# Tuning a minibinder against a Cohnella LytTR-type protein

The target is an HTH LytTR-type domain-containing protein from Cohnella.

Target sequence: MNVALQEKNVYEDFEPRQDTLFFKVGAHGLISFHGRNYNIKKRLSADERNNLITDSATFFRVSSDCYVNVKNISVIGDHDIFFGDTSKRLSCSQRKQQMIRQMLDK

Starting binder sequence: SNPDWEFDFHVPEGATEESMYRAFRRVLRMAEQAASGEELERLRREIVRKFEPAFREFLRRAAQ

Predicted complex (target, then binder):
Amino acid sequence: MNVALQEKNVYEDFEPRQDTLFFKVGAHGLISFHGRNYNIKKRLSADERNNLITDSATFFRVSSDCYVNVKNISVIGDHDIFFGDTSKRLSCSQRKQQMIRQMLDK
Amino acid sequence: SNPDWEFDFHVPEGATEESMYRAFRRVLRMAEQAASGEELERLRREIVRKFEPAFREFLRRAAQ
Repeated sequence: MNVALQEKNVYEDFEPRQDTLFFKVGAHGLISFHGRNYNIKKRLSADERNNLITDSATFFRVSSDCYVNVKNISVIGDHDIFFGDTSKRLSCSQRKQQMIRQMLDK
Repeated sequence: SNPDWEFDFHVPEGATEESMYRAFRRVLRMAEQAASGEELERLRREIVRKFEPAFREFLRRAAQ
């Protein structure tokens, strides 16, 4: 009974960018999206890719090919950033960590 | 032509029913946008096939 109602709410309120922890840009428009319970590798059109990588209010570029959703960072460690109860983490220099903290300050 | 996409599901420690079904629906929506006809039906079956063991593991952990 509760499962059916919760399933409807999850599907109705799904927001892909809000759900993404980080994404990686590959060759020829190939993007790897990393969520809490899933990974998706998908080819996006040039327009879709450009719209995604220029969303600097949501995503911060931590390396040549990796963009993190800063609102989903749970812990900024010494050399890594973490995403809650997941095993996922990203290497992130202290300089970039400081930039992320400045983004989150507002 | 080769498929330009692939996917998997997993059960992190903080998973909930909502997050598991959200993952399923996101992958399914991506497939529905990328394919049609028989190709989409094959993708749907594969998505369900990959999701079932992940969801069964989630339920097993929740019962403990």

All structures and binding outcomes here are computed predictions, not measurements.

## The strand and its flanking loops

What happens when the binder takes D4Q and W5H, at the entrance to its strand? The pair is predicted to be deleterious, so the start remains the running best. D4 originally forms a salt bridge and a backbone hydrogen bond with target R43, while W5 rests against target K42. The variant cannot be placed reliably on the target. Losing the charge or the large ring could be responsible.

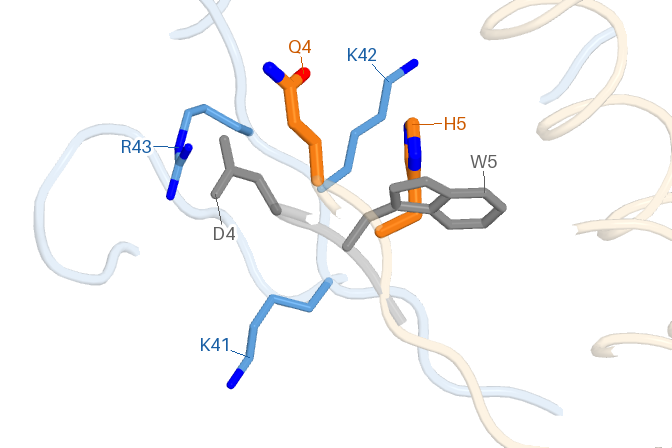
D4Q and W5H beside target K41, K42 and R43, with old side chains gray, new ones orange and target residues blue. Only one of the repeated predictions is pictured each time, with dashes for its possible hydrogen bonds; the discussion ignores those that don't recur across predictions.

How do E13H and G14K fare in the loop after the strand? Their predicted effect is neutral, and neither is kept. E13's backbone hydrogen bond to target D85 gives way to a glancing contact, and K14 finds no lasting partner. Binder H10 gains a bond to the backbone of target N37, which may compensate.

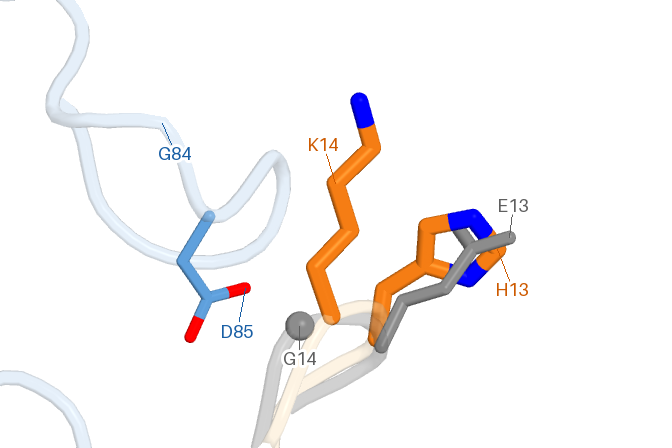
E13H and G14K near target G84 and D85.

What about P12D in the same loop? This substitution is predicted to be strongly beneficial and gives the new running best. Proline lies against target R36, N37 and T86, whereas aspartate hydrogen-bonds to both the backbone and side chain of N37. The backbone of binder H10 also gains a bond to that asparagine. These polar links plausibly outweigh the cost of approaching negatively charged target D85.

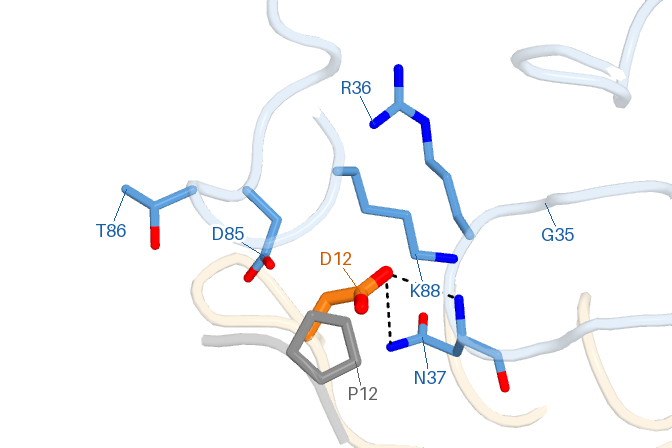
P12D among target R36, N37, D85, T86 and K88.

## The helices

Does shortening an acid in the first helix with E17D matter? The design is predicted to be neutral and is set aside. Neither side chain keeps hold of the target, so there seems little to gain or lose.

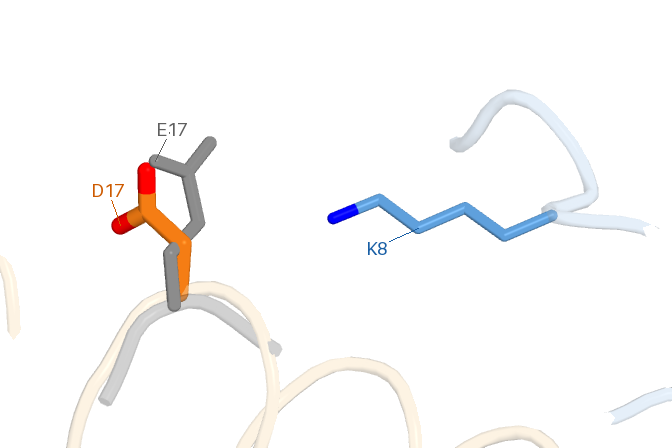
E17D with target K8.

What if R26W in the first helix accompanies E52H in the second? The prediction is deleterious, and both are dropped. W26 retains arginine's contacts with target P16 and Y38, adding contact with D19 and a hydrogen bond to Y38. H52 loses a faint contact with target N2. Meanwhile, binder D12 loses its hydrogen bonds to target N37, a possible cost that cannot be assigned to either substitution alone.

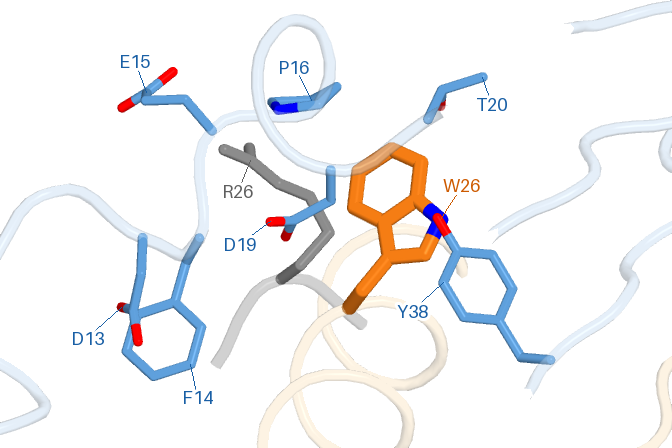
R26W with target F14, P16, D19 and Y38.

How does the first helix respond to R22T? This substitution is predicted to be deleterious, so arginine stays. Its salt bridge to target D13 disappears, and the short, uncharged threonine makes no steady contact. The binder shifts, and its loop loses contacts with target D85, suggesting that R22 helps set the orientation.

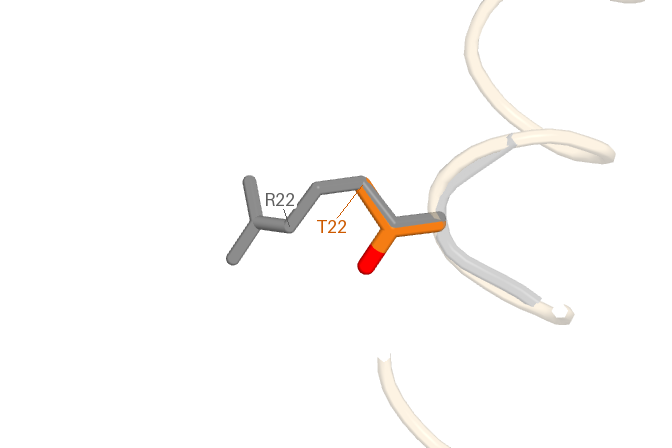
R22T, with the old binder overlaid on the new pose and no target residue near enough to draw.

## Around target N37 and along the helices

What does H10L do in the strand? It is predicted to be neutral and is not retained. Leucine preserves the main-chain hydrogen bonds to target N37 but gives up histidine's contact with target Y38 and bond to K88. Histidine's side-chain interactions therefore appear dispensable.

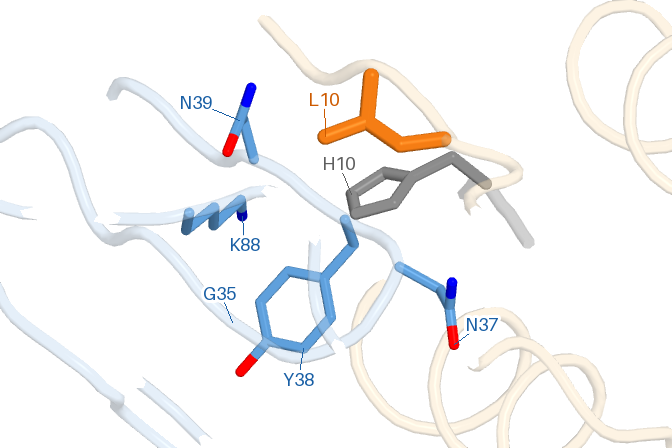
H10L near target N37, Y38, N39 and K88.

Do E52D and R56K, which preserve the second helix's charges, make a difference? The predicted outcome is neutral, leaving the running best unchanged. Position 52 loses only its light brush with target N2, and neither residue at 56 engages the target consistently.

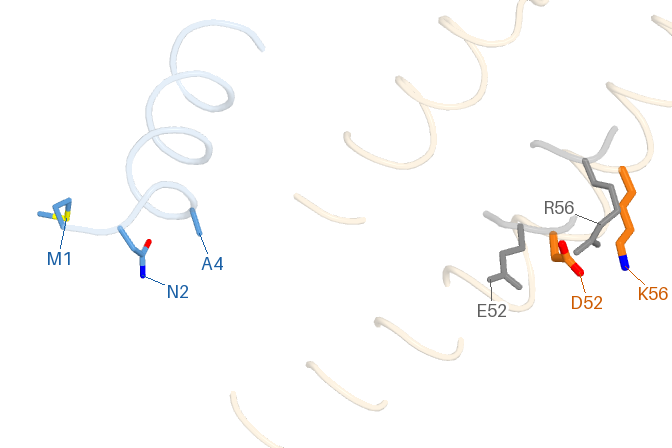
E52D and R56K with target M1, N2 and A4.

What comes of pairing E13Y in the loop with R25L in the first helix? Together they are predicted to be neutral, and neither carries forward. Y13 still meets target D85 without the charge repulsion, but loses hydrogen bonds to D85 and T86. L25, like arginine, only grazes the area around target Y11. Binder D8 gains a bond to target N39 while binder D12 loses its bonds to N37, so gains and losses may cancel.

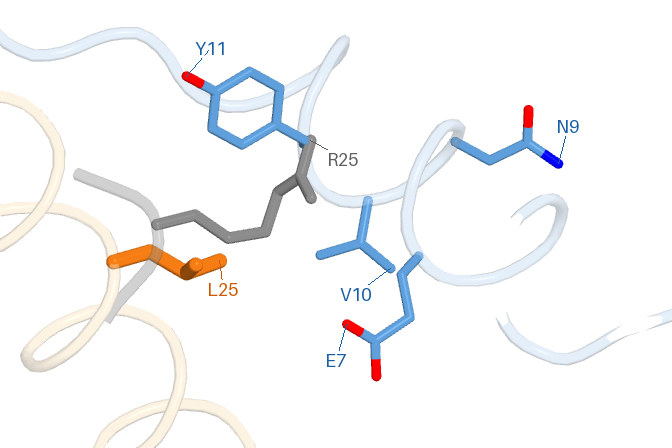
R25L near target E7, N9, V10 and Y11.

Would a large aromatic ring from R56W change things? Its effect is predicted to be neutral, and R56 stays. Tryptophan forms no lasting target contact, just like arginine and lysine, which suggests this position lies outside the interface.

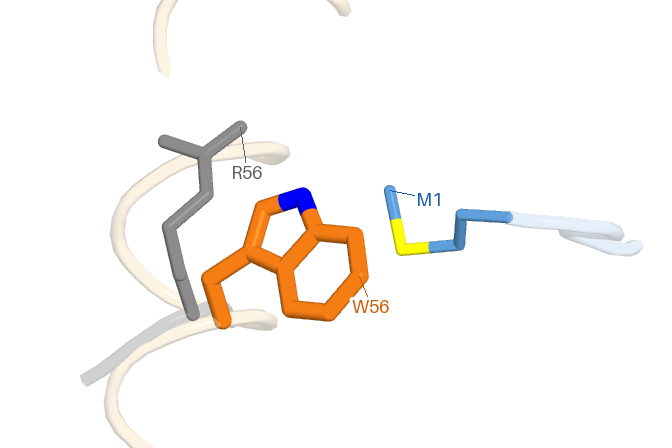
R56W with target M1.

How about H10D in the strand together with M30A in the first helix? This design is predicted to be beneficial and becomes the running best. D10 keeps the main-chain bonds to target N37, adds hydrogen bonds to target N39 and the N37 backbone, and replaces histidine's bond to target K88 with a salt bridge. The pose shifts, with A30 meeting target F14 where methionine met I40 and K42. An acid suits the nearby lysine, and alanine may let the helix settle differently, but their contributions cannot be separated.

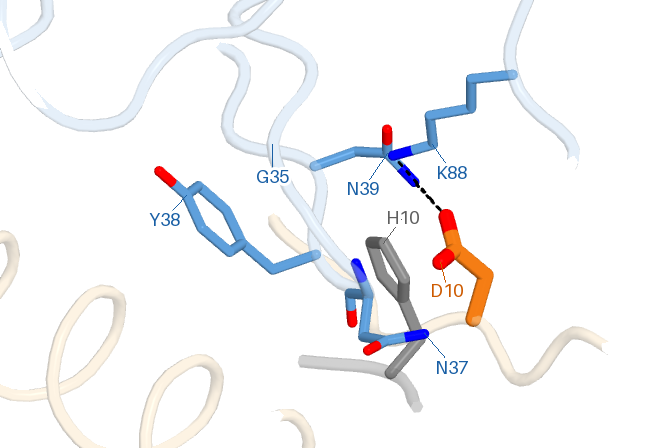
H10D beside target N37, Y38, N39 and K88.

## Along the strand and the first helix

What follows from D4P just before the strand and D8T within it? The combination is predicted to be neutral and is not adopted. T8 reproduces aspartate's hydrogen bonds to target N39. P4 loses the salt bridge and backbone bond to target R43 and only skims that region. Those links seem less important than they look, at least in this design.

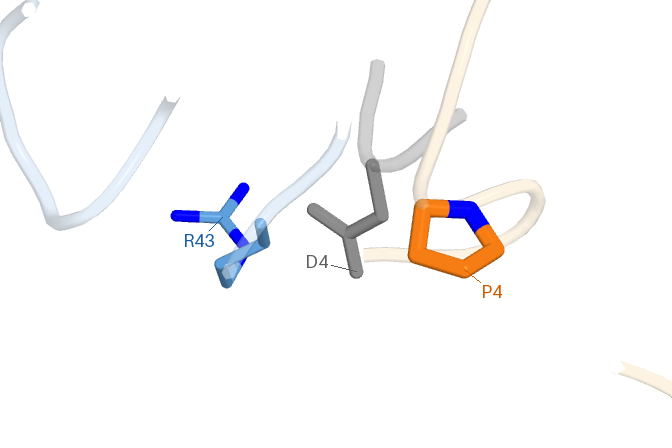
D4P next to target R43.

What is the effect of enlarging position 30 with A30I? It is predicted to be deleterious, so alanine remains. Isoleucine contacts target I40 instead of F14, and binder Q33 loses its hydrogen bond to the F14 backbone. Methionine also leaned on I40, so a small side chain may be what lets this end of the helix sit against F14.

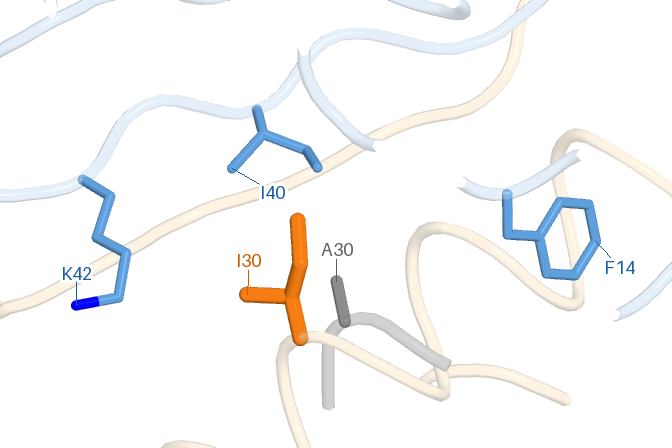
A30I among target F14, I40 and K42.

Does exchanging aromatic rings through Y21W matter in the first helix? The prediction is neutral, and tyrosine is retained. Neither ring makes a persistent target contact, consistent with the lack of effect.

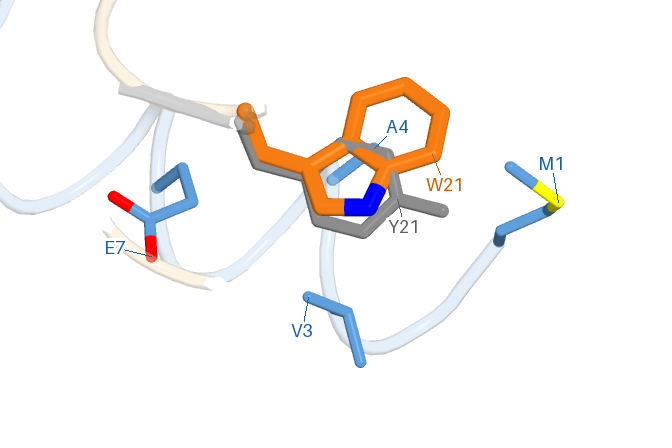
Y21W with target M1, V3, A4 and E7.

And if Y21N comes with V11W in the loop? The pair is predicted to be deleterious and is discarded. W11 only brushes target N37, as valine does, and position 21 still has no steady partner. The contacts do not explain this result, though either substitution might disturb the binder's own fold.

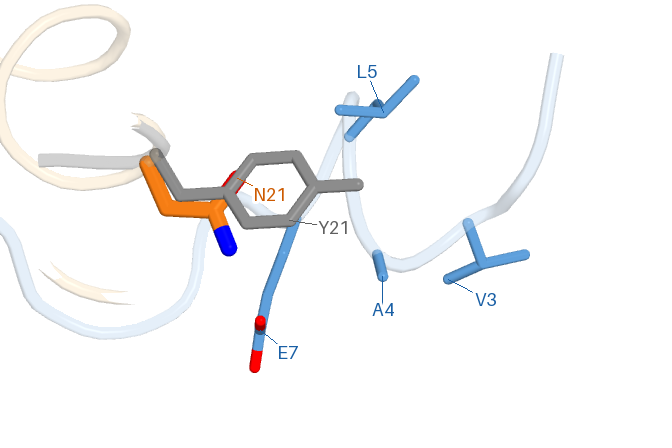
Y21N with target V3, A4, L5 and E7.

What does the smaller ring of W5F do in the strand? The substitution is predicted to be beneficial and joins the running best. Tryptophan lies against target K42, whereas phenylalanine meets target I40, and binder R26 gains contact with target F14. A compact, nonpolar ring may fit better against isoleucine. The more polar histidine fared worse here, although it came with D4Q.

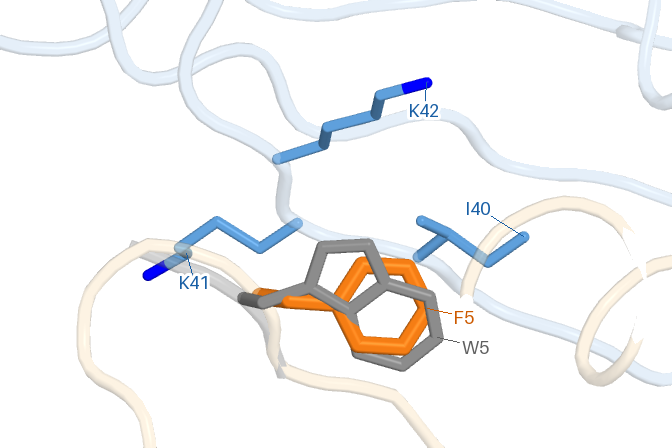
W5F beside target I40, K41 and K42.

## The whole interface

The best design overall carries W5F, H10D, P12D and M30A, which together are predicted to be strongly beneficial relative to the start.

Final binder sequence: SNPDFEFDFDVDEGATEESMYRAFRRVLRAAEQAASGEELERLRREIVRKFEPAFREFLRRAAQ

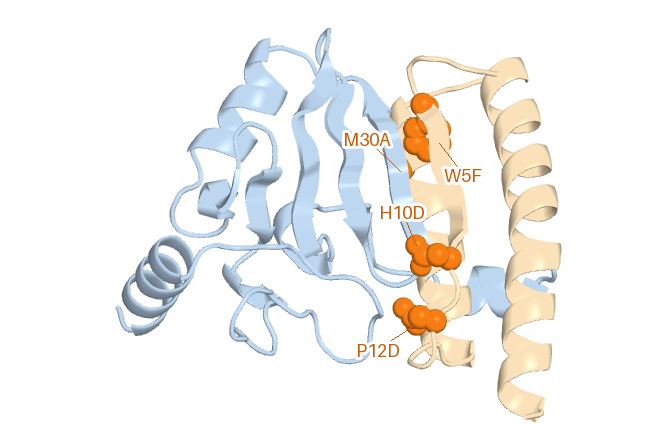
The final complex, with the target pale blue, the binder pale orange and side chains that differ from the start as orange spheres.

The predictions favor a binder that pairs along the target's strand, with backbone hydrogen bonds from binder positions 4, 6, 8 and 10 to target R43, K41, N39 and N37, although the link at 4 appears expendable. The clearest side-chain preference is aspartate over proline at 12, within hydrogen-bonding reach of target N37. Phenylalanine is favored at 5, against target I40, as is the combination of aspartate at 10, facing target K88, with alanine at 30, facing target F14.

On the first helix, nonpolar A23 and V27 cover target N37, Y38 and I40, while binder arginines 22, 26 and 29 meet an acidic patch formed by target E12, D13 and D19. The predictions disfavor threonine at 22, isoleucine at 30, and the pairs D4Q with W5H, R26W with E52H, and V11W with Y21N. Substitutions at binder positions 17 and 56, which lack steady contacts, bring no predicted gain.